# Side-chain choices for an antibody against an AlpA family regulator

How can an antibody cover exposed nonpolar groups while accommodating the charges beside them? This largely helical site, on an AlpA family transcriptional regulator from Alphaproteobacteria, sets tryptophan, proline and alanine next to arginine and aspartate. None of these antibodies has been made or assayed; structures and binding effects alike are computed.

Target sequence: MTNIDTLLNAKESAKILQISAPTFWRRVADGTIPPAVKIGNLSRWPQSEILEVIEKAKAQRNVGAH

Starting antibody Fv: VH: EVQLVQSGAEVKKPGESLKISCKGSGYDFSKHYTGWVRQMPGKGLEWMGYIHLKENLIRYSEKFKVQVTISADKSISTAYLQWSSLKASDTAMYYCARISIILDFIQVIDVWGQGTLVTVSS VL: DIVMTQTPLSLSVTPGQPASISCRSSQSLLTDFGYNMFHWYLQKPGQSPQLLIYEASNRASGVPDRFSGSGSGTDFTLKISRVEAEDVGVYYCMQALQFPQTFGQGTKVEIK

Here is the predicted structure of the unmutated complex.
Amino acid sequence: MTNIDTLLNAKESAKILQISAPTFWRRVADGTIPPAVKIGNLSRWPQSEILEVIEKAKAQRNVGAH
Amino acid sequence: EVQLVQSGAEVKKPGESLKISCKGSGYDFSKHYTGWVRQMPGKGLEWMGYIHLKENLIRYSEKFKVQVTISADKSISTAYLQWSSLKASDTAMYYCARISIILDFIQVIDVWGQGTLVTVSS
Amino acid sequence: DIVMTQTPLSLSVTPGQPASISCRSSQSLLTDFGYNMFHWYLQKPGQSPQLLIYEASNRASGVPDRFSGSGSGTDFTLKISRVEAEDVGVYYCMQALQFPQTFGQGTKVEIK
Repeated sequence: MTNIDTLLNAKESAKILQISAPTFWRRVADGTIPPAVKIGNLSRWPQSEILEVIEKAKAQRNVGAH
Repeated sequence: EVQLVQSGAEVKKPGESLKISCKGSGYDFSKHYTGWVRQMPGKGLEWMGYIHLKENLIRYSEKFKVQVTISADKSISTAYLQWSSLKASDTAMYYCARISIILDFIQVIDVWGQGTLVTVSS
Repeated sequence: DIVMTQTPLSLSVTPGQPASISCRSSQSLLTDFGYNMFHWYLQKPGQSPQLLIYEASNRASGVPDRFSGSGSGTDFTLKISRVEAEDVGVYYCMQALQFPQTFGQGTKVEIK
């Protein structure tokens, strides 16, 4: 059985996507990266959702600009 | 000088289609987000969605996702908001808005159109 | 969605007196490198909204220094040190941290 979906902070999420922190927050603001899950006052992103951003980008490269 | 100029007021009946426009001038239209904001009579501001041509993004808030279509024509620097079948509850003021990015990531609405009043009544 | 709650919803002010408007967000708007994704807008009667304060405390171009913004995280305040007649209208806070962006309900400022 694989691990339960890990919750990442903004820095960890940006590192997986290999983008800068400003770029990460810009993409959260424009909806390219999904909104954070609230854990109390903390913003967290499930790892599966961050990986989904990569999968959507891979799917789009074969269709051209969207 | 940066401007957003919207099409004129509309009076419509339920079931009719409508497409309103927002023309940007004085800047590179395709490199900015252009958003739409609804203000129902006597109510506050509601974000509807936006388009960014260079980033190839169109996003809708969930409330509006199936109700309207956002589009643009790059050649005339114009964004559009469109209904296929208007309802009386669509009666509102509609603003277009330019979103700029400051400090490389902070979205701010820095220019607003004058608004387009849409009245839908039988 | 991030809920933005303004208080008060209406404010009646004698000219020359101070005014204060509060806005609370349902989650922190502070990014991990120190910026609050929070703005104030003013909609004067019969006009489009206009940017008043960006990133919690910075006045937009042309905004008088009697307007000041403060706060961080979840609690933000707009102050007008001496209210003038041209300051009447509806003040909206807005979060720009994540999609969909959301506004507060608005605070109507009137002169009495």

Numbering is sequential along each chain. Antibody residues are marked VH or VL, and unmarked residues belong to the target. Each design is compared with the template, the best design so far.

1. With VL p.Leu97Thr, is binding tightened or loosened? Result: Loosened, by prediction. In CDR-L3, leucine rests against target Trp25, whereas threonine only grazes Val28 and Ala29. The shorter, more polar side chain probably leaves the indole ring less covered.

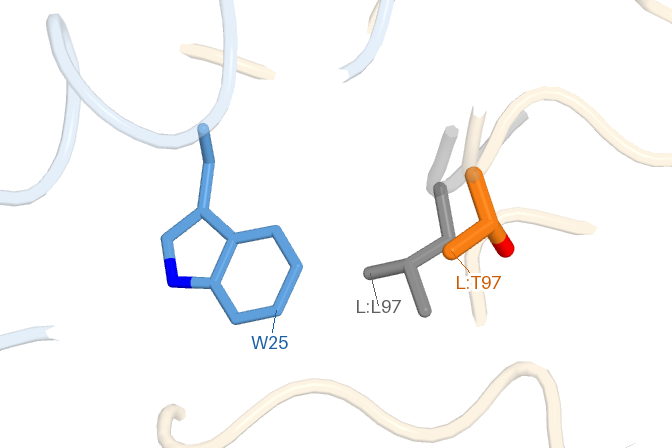
VL p.Leu97Thr beside Trp25, with the old side chain gray, the new one orange and the target blue. These views use one predicted model apiece and draw its polar contacts as dashes; the description keeps to bonds found in a majority of the models.

2. Does VL p.Thr31Val do anything to binding at all? Result: Yes, it strengthens predicted binding. Both residues contact Trp25 from CDR-L1. Valine keeps threonine's branched shape but replaces its hydroxyl with a methyl, which likely suits the nonpolar ring better. This design becomes the template.

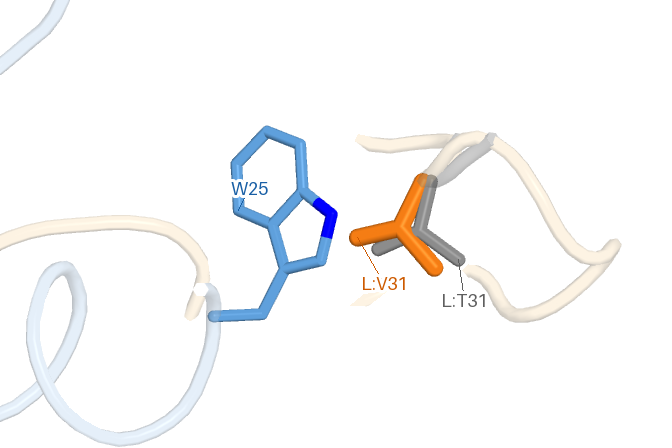
VL p.Thr31Val beside target Trp25.

3. If the template acquires VL p.Phe33Leu, which way does binding move? Result: Upward, in the model. Like phenylalanine, this CDR-L1 leucine lies against Ala21, Pro22 and Trp25, and VH Phe105 now reaches Trp25 too. A smaller hydrophobic group may fit this patch more comfortably. The change is carried forward.

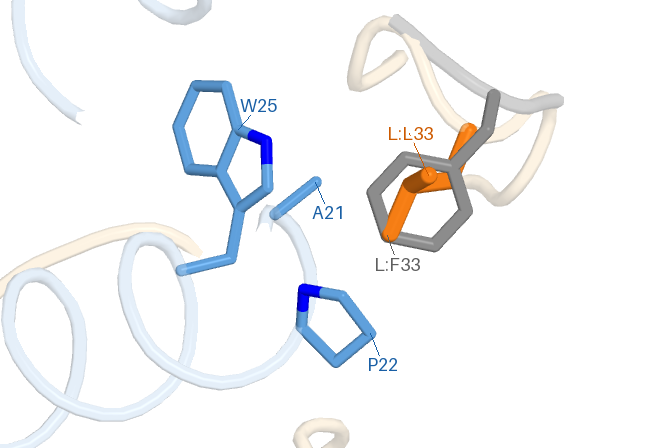
VL p.Phe33Leu with target Ala21, Pro22 and Trp25.

4. Would you keep VH p.Asp104Ile or drop it? Result: Drop it; predicted binding suffers greatly. The CDR-H3 aspartate makes a salt bridge and a backbone hydrogen bond with Arg26. With isoleucine, the antibody cannot be placed reliably on the target, so there are no trustworthy new contacts to explain the loss.

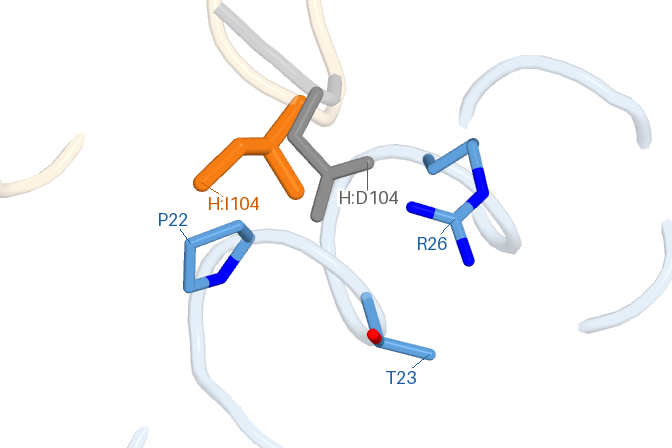
VH p.Asp104Ile laid onto the template's pose, near target Pro22, Thr23 and Arg26.

5. Does VH p.Gln107Leu tighten or loosen binding? Result: It tightens it, as modelled. Glutamine in CDR-H3 meets Ala29, while leucine spans Ala29 and Asp30. Better nonpolar packing plausibly outweighs losing the VH Phe105 contact with Trp25 and a backbone hydrogen bond from VL Ser26 to Lys38. The template takes on this change.

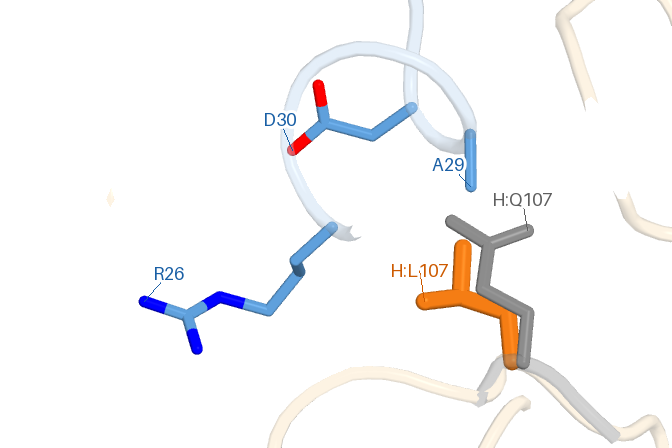
VH p.Gln107Leu with target Arg26, Ala29 and Asp30.

6. On this updated template, does VH p.Asp104Ile affect binding? Result: Yes, it sharply weakens predicted binding. Aspartate's salt bridge and backbone hydrogen bond with Arg26 again give way to an uncertain binding arrangement. The nearby VH Leu107 evidently does not compensate.

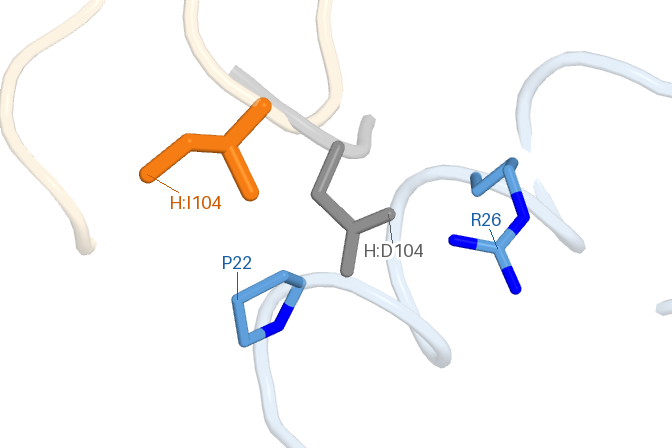
VH p.Asp104Ile overlaid on the template's pose, near target Pro22 and Arg26.

7. Suppose the template gains VH p.Arg59Asn: where does binding go? Result: Probably nowhere; the prediction stays flat. The CDR-H2 arginine hydrogen-bonds to the backbone of Asp30 and Gly31 and leans on Gly31. Asparagine retains only the Asp30 bond, but a new backbone bond between VL Phe99 and Val28 may compensate. Arginine stays.

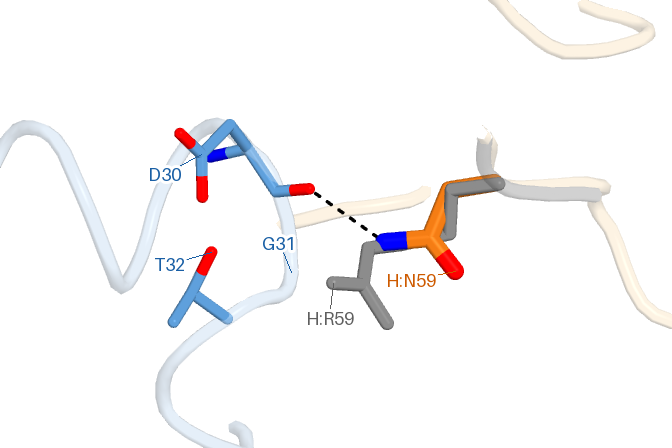
VH p.Arg59Asn with target Asp30, Gly31 and Thr32.

8. Is VL p.Val31Ile one to keep or drop? Result: Either way; computed binding hardly shifts. Both side chains sit against Trp25, and VH Phe105 regains contact with that ring. Valine seems to supply enough nonpolar surface already, and it remains in the template.

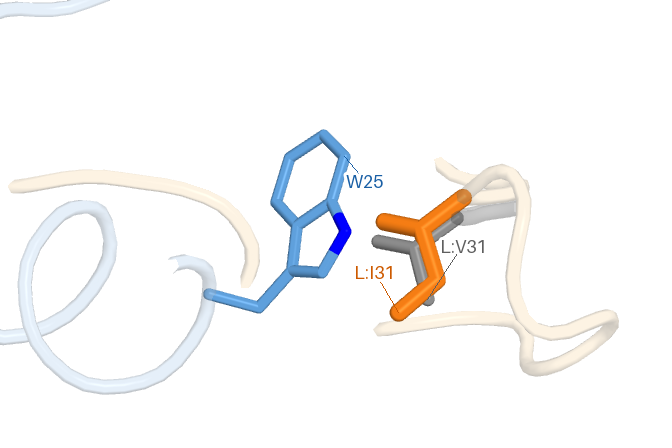
VL p.Val31Ile beside target Trp25.

9. With VL p.Ser28Glu, is binding tighter or looser? Result: Seemingly neither, by prediction. Serine in CDR-L1 just brushes Lys38, and glutamate only skims Lys38 and Asn41, forming no salt bridge. VH Phe105 picks up Trp25 without evident benefit. The template is unchanged.

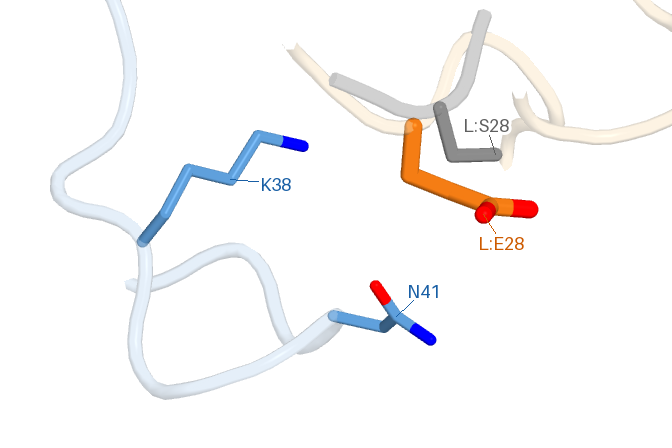
VL p.Ser28Glu with target Lys38 and Asn41.

10. Does VH p.Tyr33Arg make any difference to binding? Result: Yes, it weakens it in the model. The CDR-H1 tyrosine both hydrogen-bonds to Asp30 and lies against it. Arginine forms a salt bridge there but approaches the positive Arg27, while VH Glu55 ends up near the negative Asp30. Backbone bonds from VL also rearrange. Repulsion and lost packing probably outweigh the new ion pair.

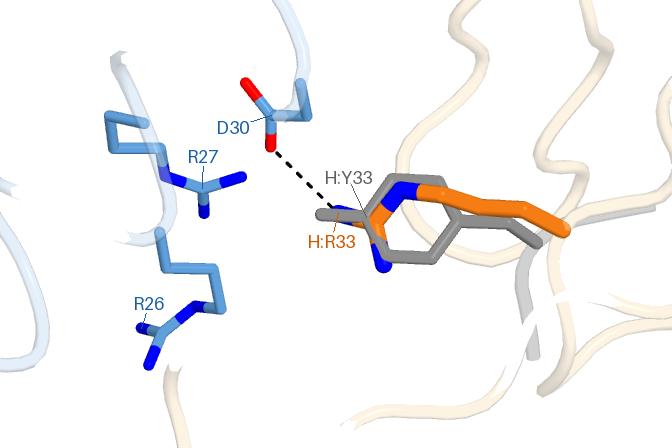
VH p.Tyr33Arg with target Arg26, Arg27 and Asp30.

11. If the template acquires VH p.Asp104Thr, which way does binding move? Result: It is expected to stay level, so aspartate remains. Threonine gives up the bonds to Arg26 and makes only glancing contact with it and Pro22, while VH Phe105 gains Trp25. The salt bridge thus appears dispensable; isoleucine's penalty may instead reflect its greater bulk or lack of polarity.

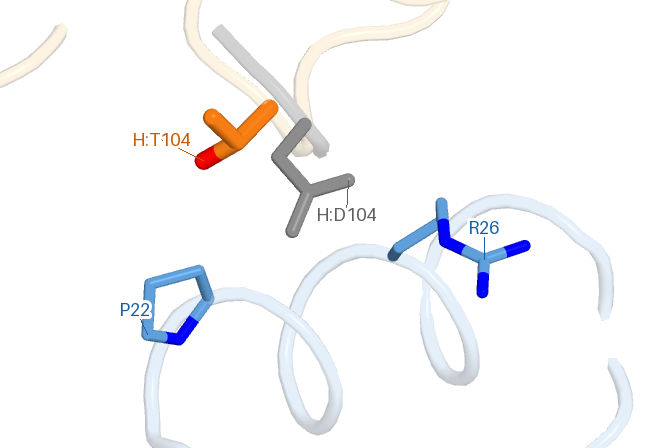
VH p.Asp104Thr with target Pro22 and Arg26.

12. Would you keep or drop VH p.Ile101Asp? Result: Either way; predicted binding holds steady. Isoleucine in CDR-H3 rests on Arg26, whereas aspartate scarcely reaches it despite the opposite charge, and VH Leu107 loses contact with Asp30. The contacts do not explain why these losses cost so little. Isoleucine is retained.

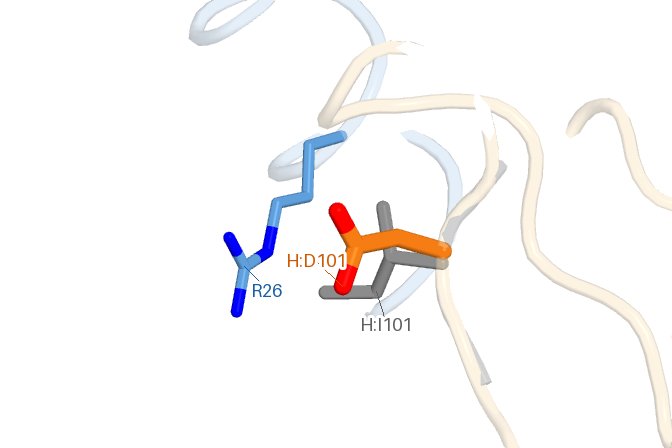
VH p.Ile101Asp beside target Arg26.

13. With VL p.Leu33Glu, is binding tightened or loosened? Result: Loosened, as computed. Glutamate trades leucine's packing against Ala21, Pro22 and Trp25 for a hydrogen bond to Trp25. VL Asp32 loses its own bond to that ring, and VH Asp104 its backbone bond to Arg26. Despite contacts gained by VH Phe105 and VL Phe99, a charge seems poorly suited to this nonpolar patch.

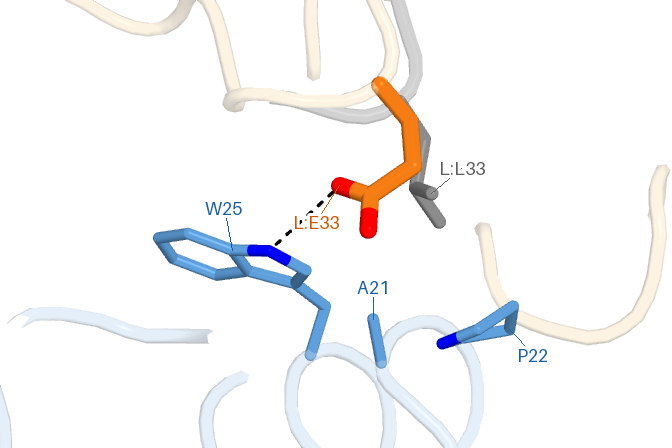
VL p.Leu33Glu with target Ala21, Pro22 and Trp25.

14. Does VH p.Glu55Gln do anything to binding? Result: Not really; it is predicted to be neutral. The CDR-H2 salt bridge with Arg27 becomes a hydrogen bond, and VH Phe105 meets Trp25. An uncharged polar partner appears sufficient, though the template keeps glutamate.

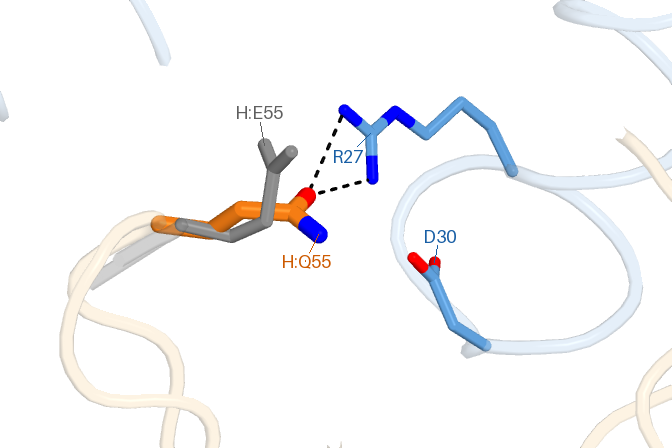
VH p.Glu55Gln with target Arg27 and Asp30.

15. Suppose the template gains VL p.Phe99Met: where does binding go? Result: Probably nowhere, according to the model. Phenylalanine in CDR-L3 covers Gly31 and bonds backbone to backbone with Ala29. Methionine lacks that bond but covers Asp30 and Gly31, perhaps also offsetting VH Arg59's lost Asp30 bond and Gly31 packing. Phenylalanine stays.

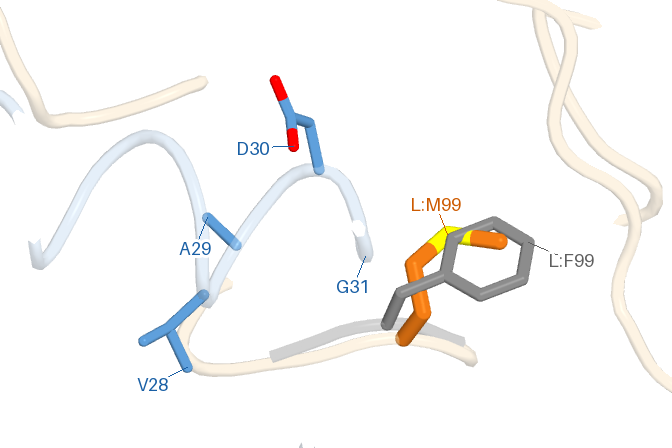
VL p.Phe99Met with target Val28, Ala29, Asp30 and Gly31.

16. Is VL p.Gln98Pro one to keep or drop? Result: Drop it; modelled binding suffers. Both residues contact Pro35, but neighbouring VL Phe99 loses its backbone bond to Ala29, while VH Phe105 gains Trp25. Design 15 tolerates losing that bond, so proline's restriction of the CDR-L3 backbone may be the larger problem.

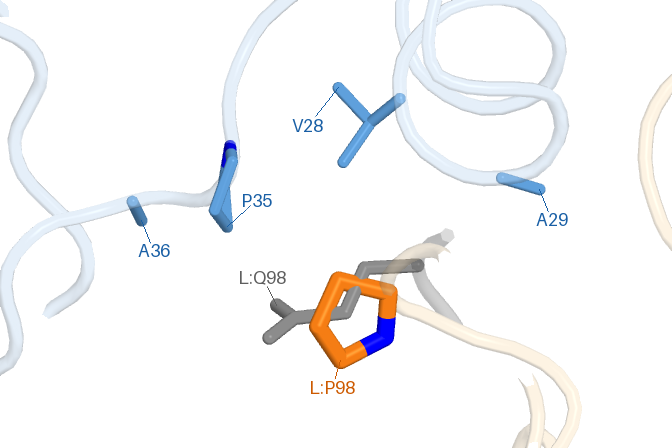
VL p.Gln98Pro with target Val28, Ala29, Pro35 and Ala36.

17. Does VL p.Phe99Ile tighten or loosen binding? Result: Seemingly neither, by prediction. Isoleucine preserves the Gly31 contact without the backbone bond to Ala29, and VH Arg59 loses its bond to Asp30. An aromatic ring appears optional here. The template stands.

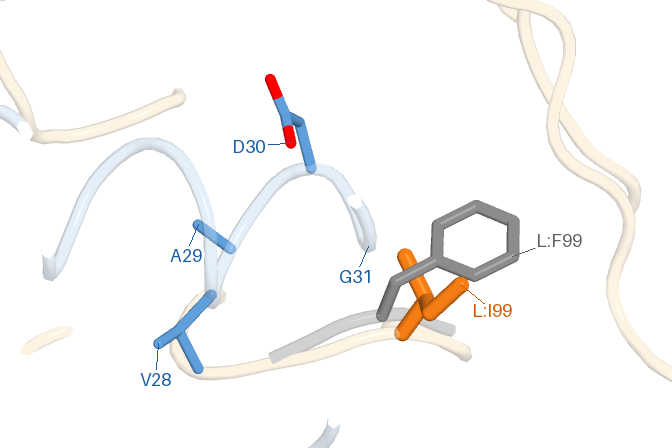
VL p.Phe99Ile with target Val28, Ala29, Asp30 and Gly31.

18. Does VL p.Ala96Phe alter binding at all? Result: Not really; the computed effect is neutral. Either CDR-L3 residue only brushes Ala29, so the ring adds little interface. VH Phe105 loses contact with Arg26 and VH Leu107 with Asp30, at no apparent cost. Alanine is retained.

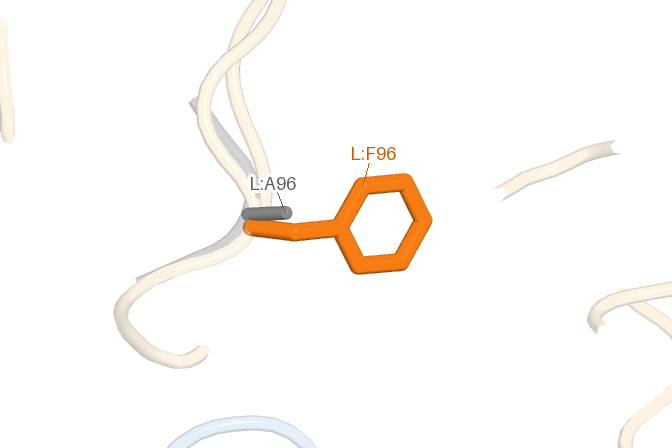
VL p.Ala96Phe, with no target residue close enough to be drawn.

The best design overall is design 5, which combines VL p.Thr31Val, VL p.Phe33Leu and VH p.Gln107Leu. It is predicted to bind far better than the start, and its interface is modelled with confidence.

Final sequence: VH: EVQLVQSGAEVKKPGESLKISCKGSGYDFSKHYTGWVRQMPGKGLEWMGYIHLKENLIRYSEKFKVQVTISADKSISTAYLQWSSLKASDTAMYYCARISIILDFILVIDVWGQGTLVTVSS VL: DIVMTQTPLSLSVTPGQPASISCRSSQSLLVDLGYNMFHWYLQKPGQSPQLLIYEASNRASGVPDRFSGSGSGTDFTLKISRVEAEDVGVYYCMQALQFPQTFGQGTKVEIK

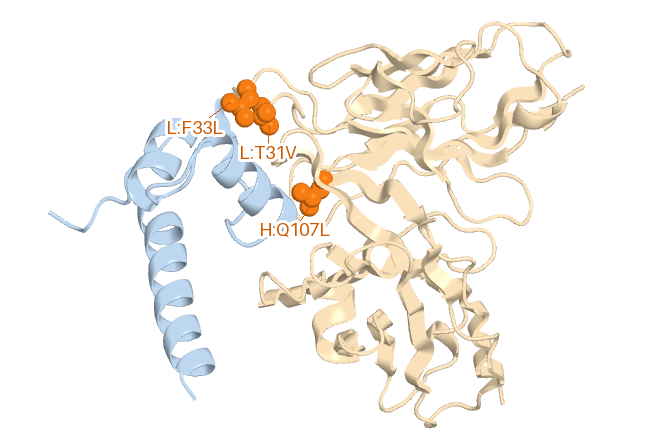
The final complex, with the target pale blue, the antibody pale orange and side chains that differ from the start as orange spheres.

What does this target want from a binder? The predictions favor aliphatic packing around Trp25: valine or isoleucine at VL 31, leucine at VL 97, and leucine at VL 33, which also covers Ala21 and Pro22. They likewise favor leucine at VH 107, against Ala29 and Asp30.

Polar contacts border this surface. VH Tyr33 is preferred to arginine beside Asp30, VH 104 accepts aspartate or threonine beside Arg26, and VH 55 accepts glutamate or glutamine beside Arg27. VH Tyr50, VL Asp32 and VL Gln101 also supply modelled hydrogen bonds, though no design tests their importance. VL 99 tolerates several hydrophobic side chains, and the changes tried at VH 59, VH 101, VL 28 and VL 96 make little difference.

The predictions argue most strongly against isoleucine at VH 104, and also against threonine at VL 97, glutamate at VL 33, proline at VL 98 and a salt bridge from VH 33 that brings like charges together.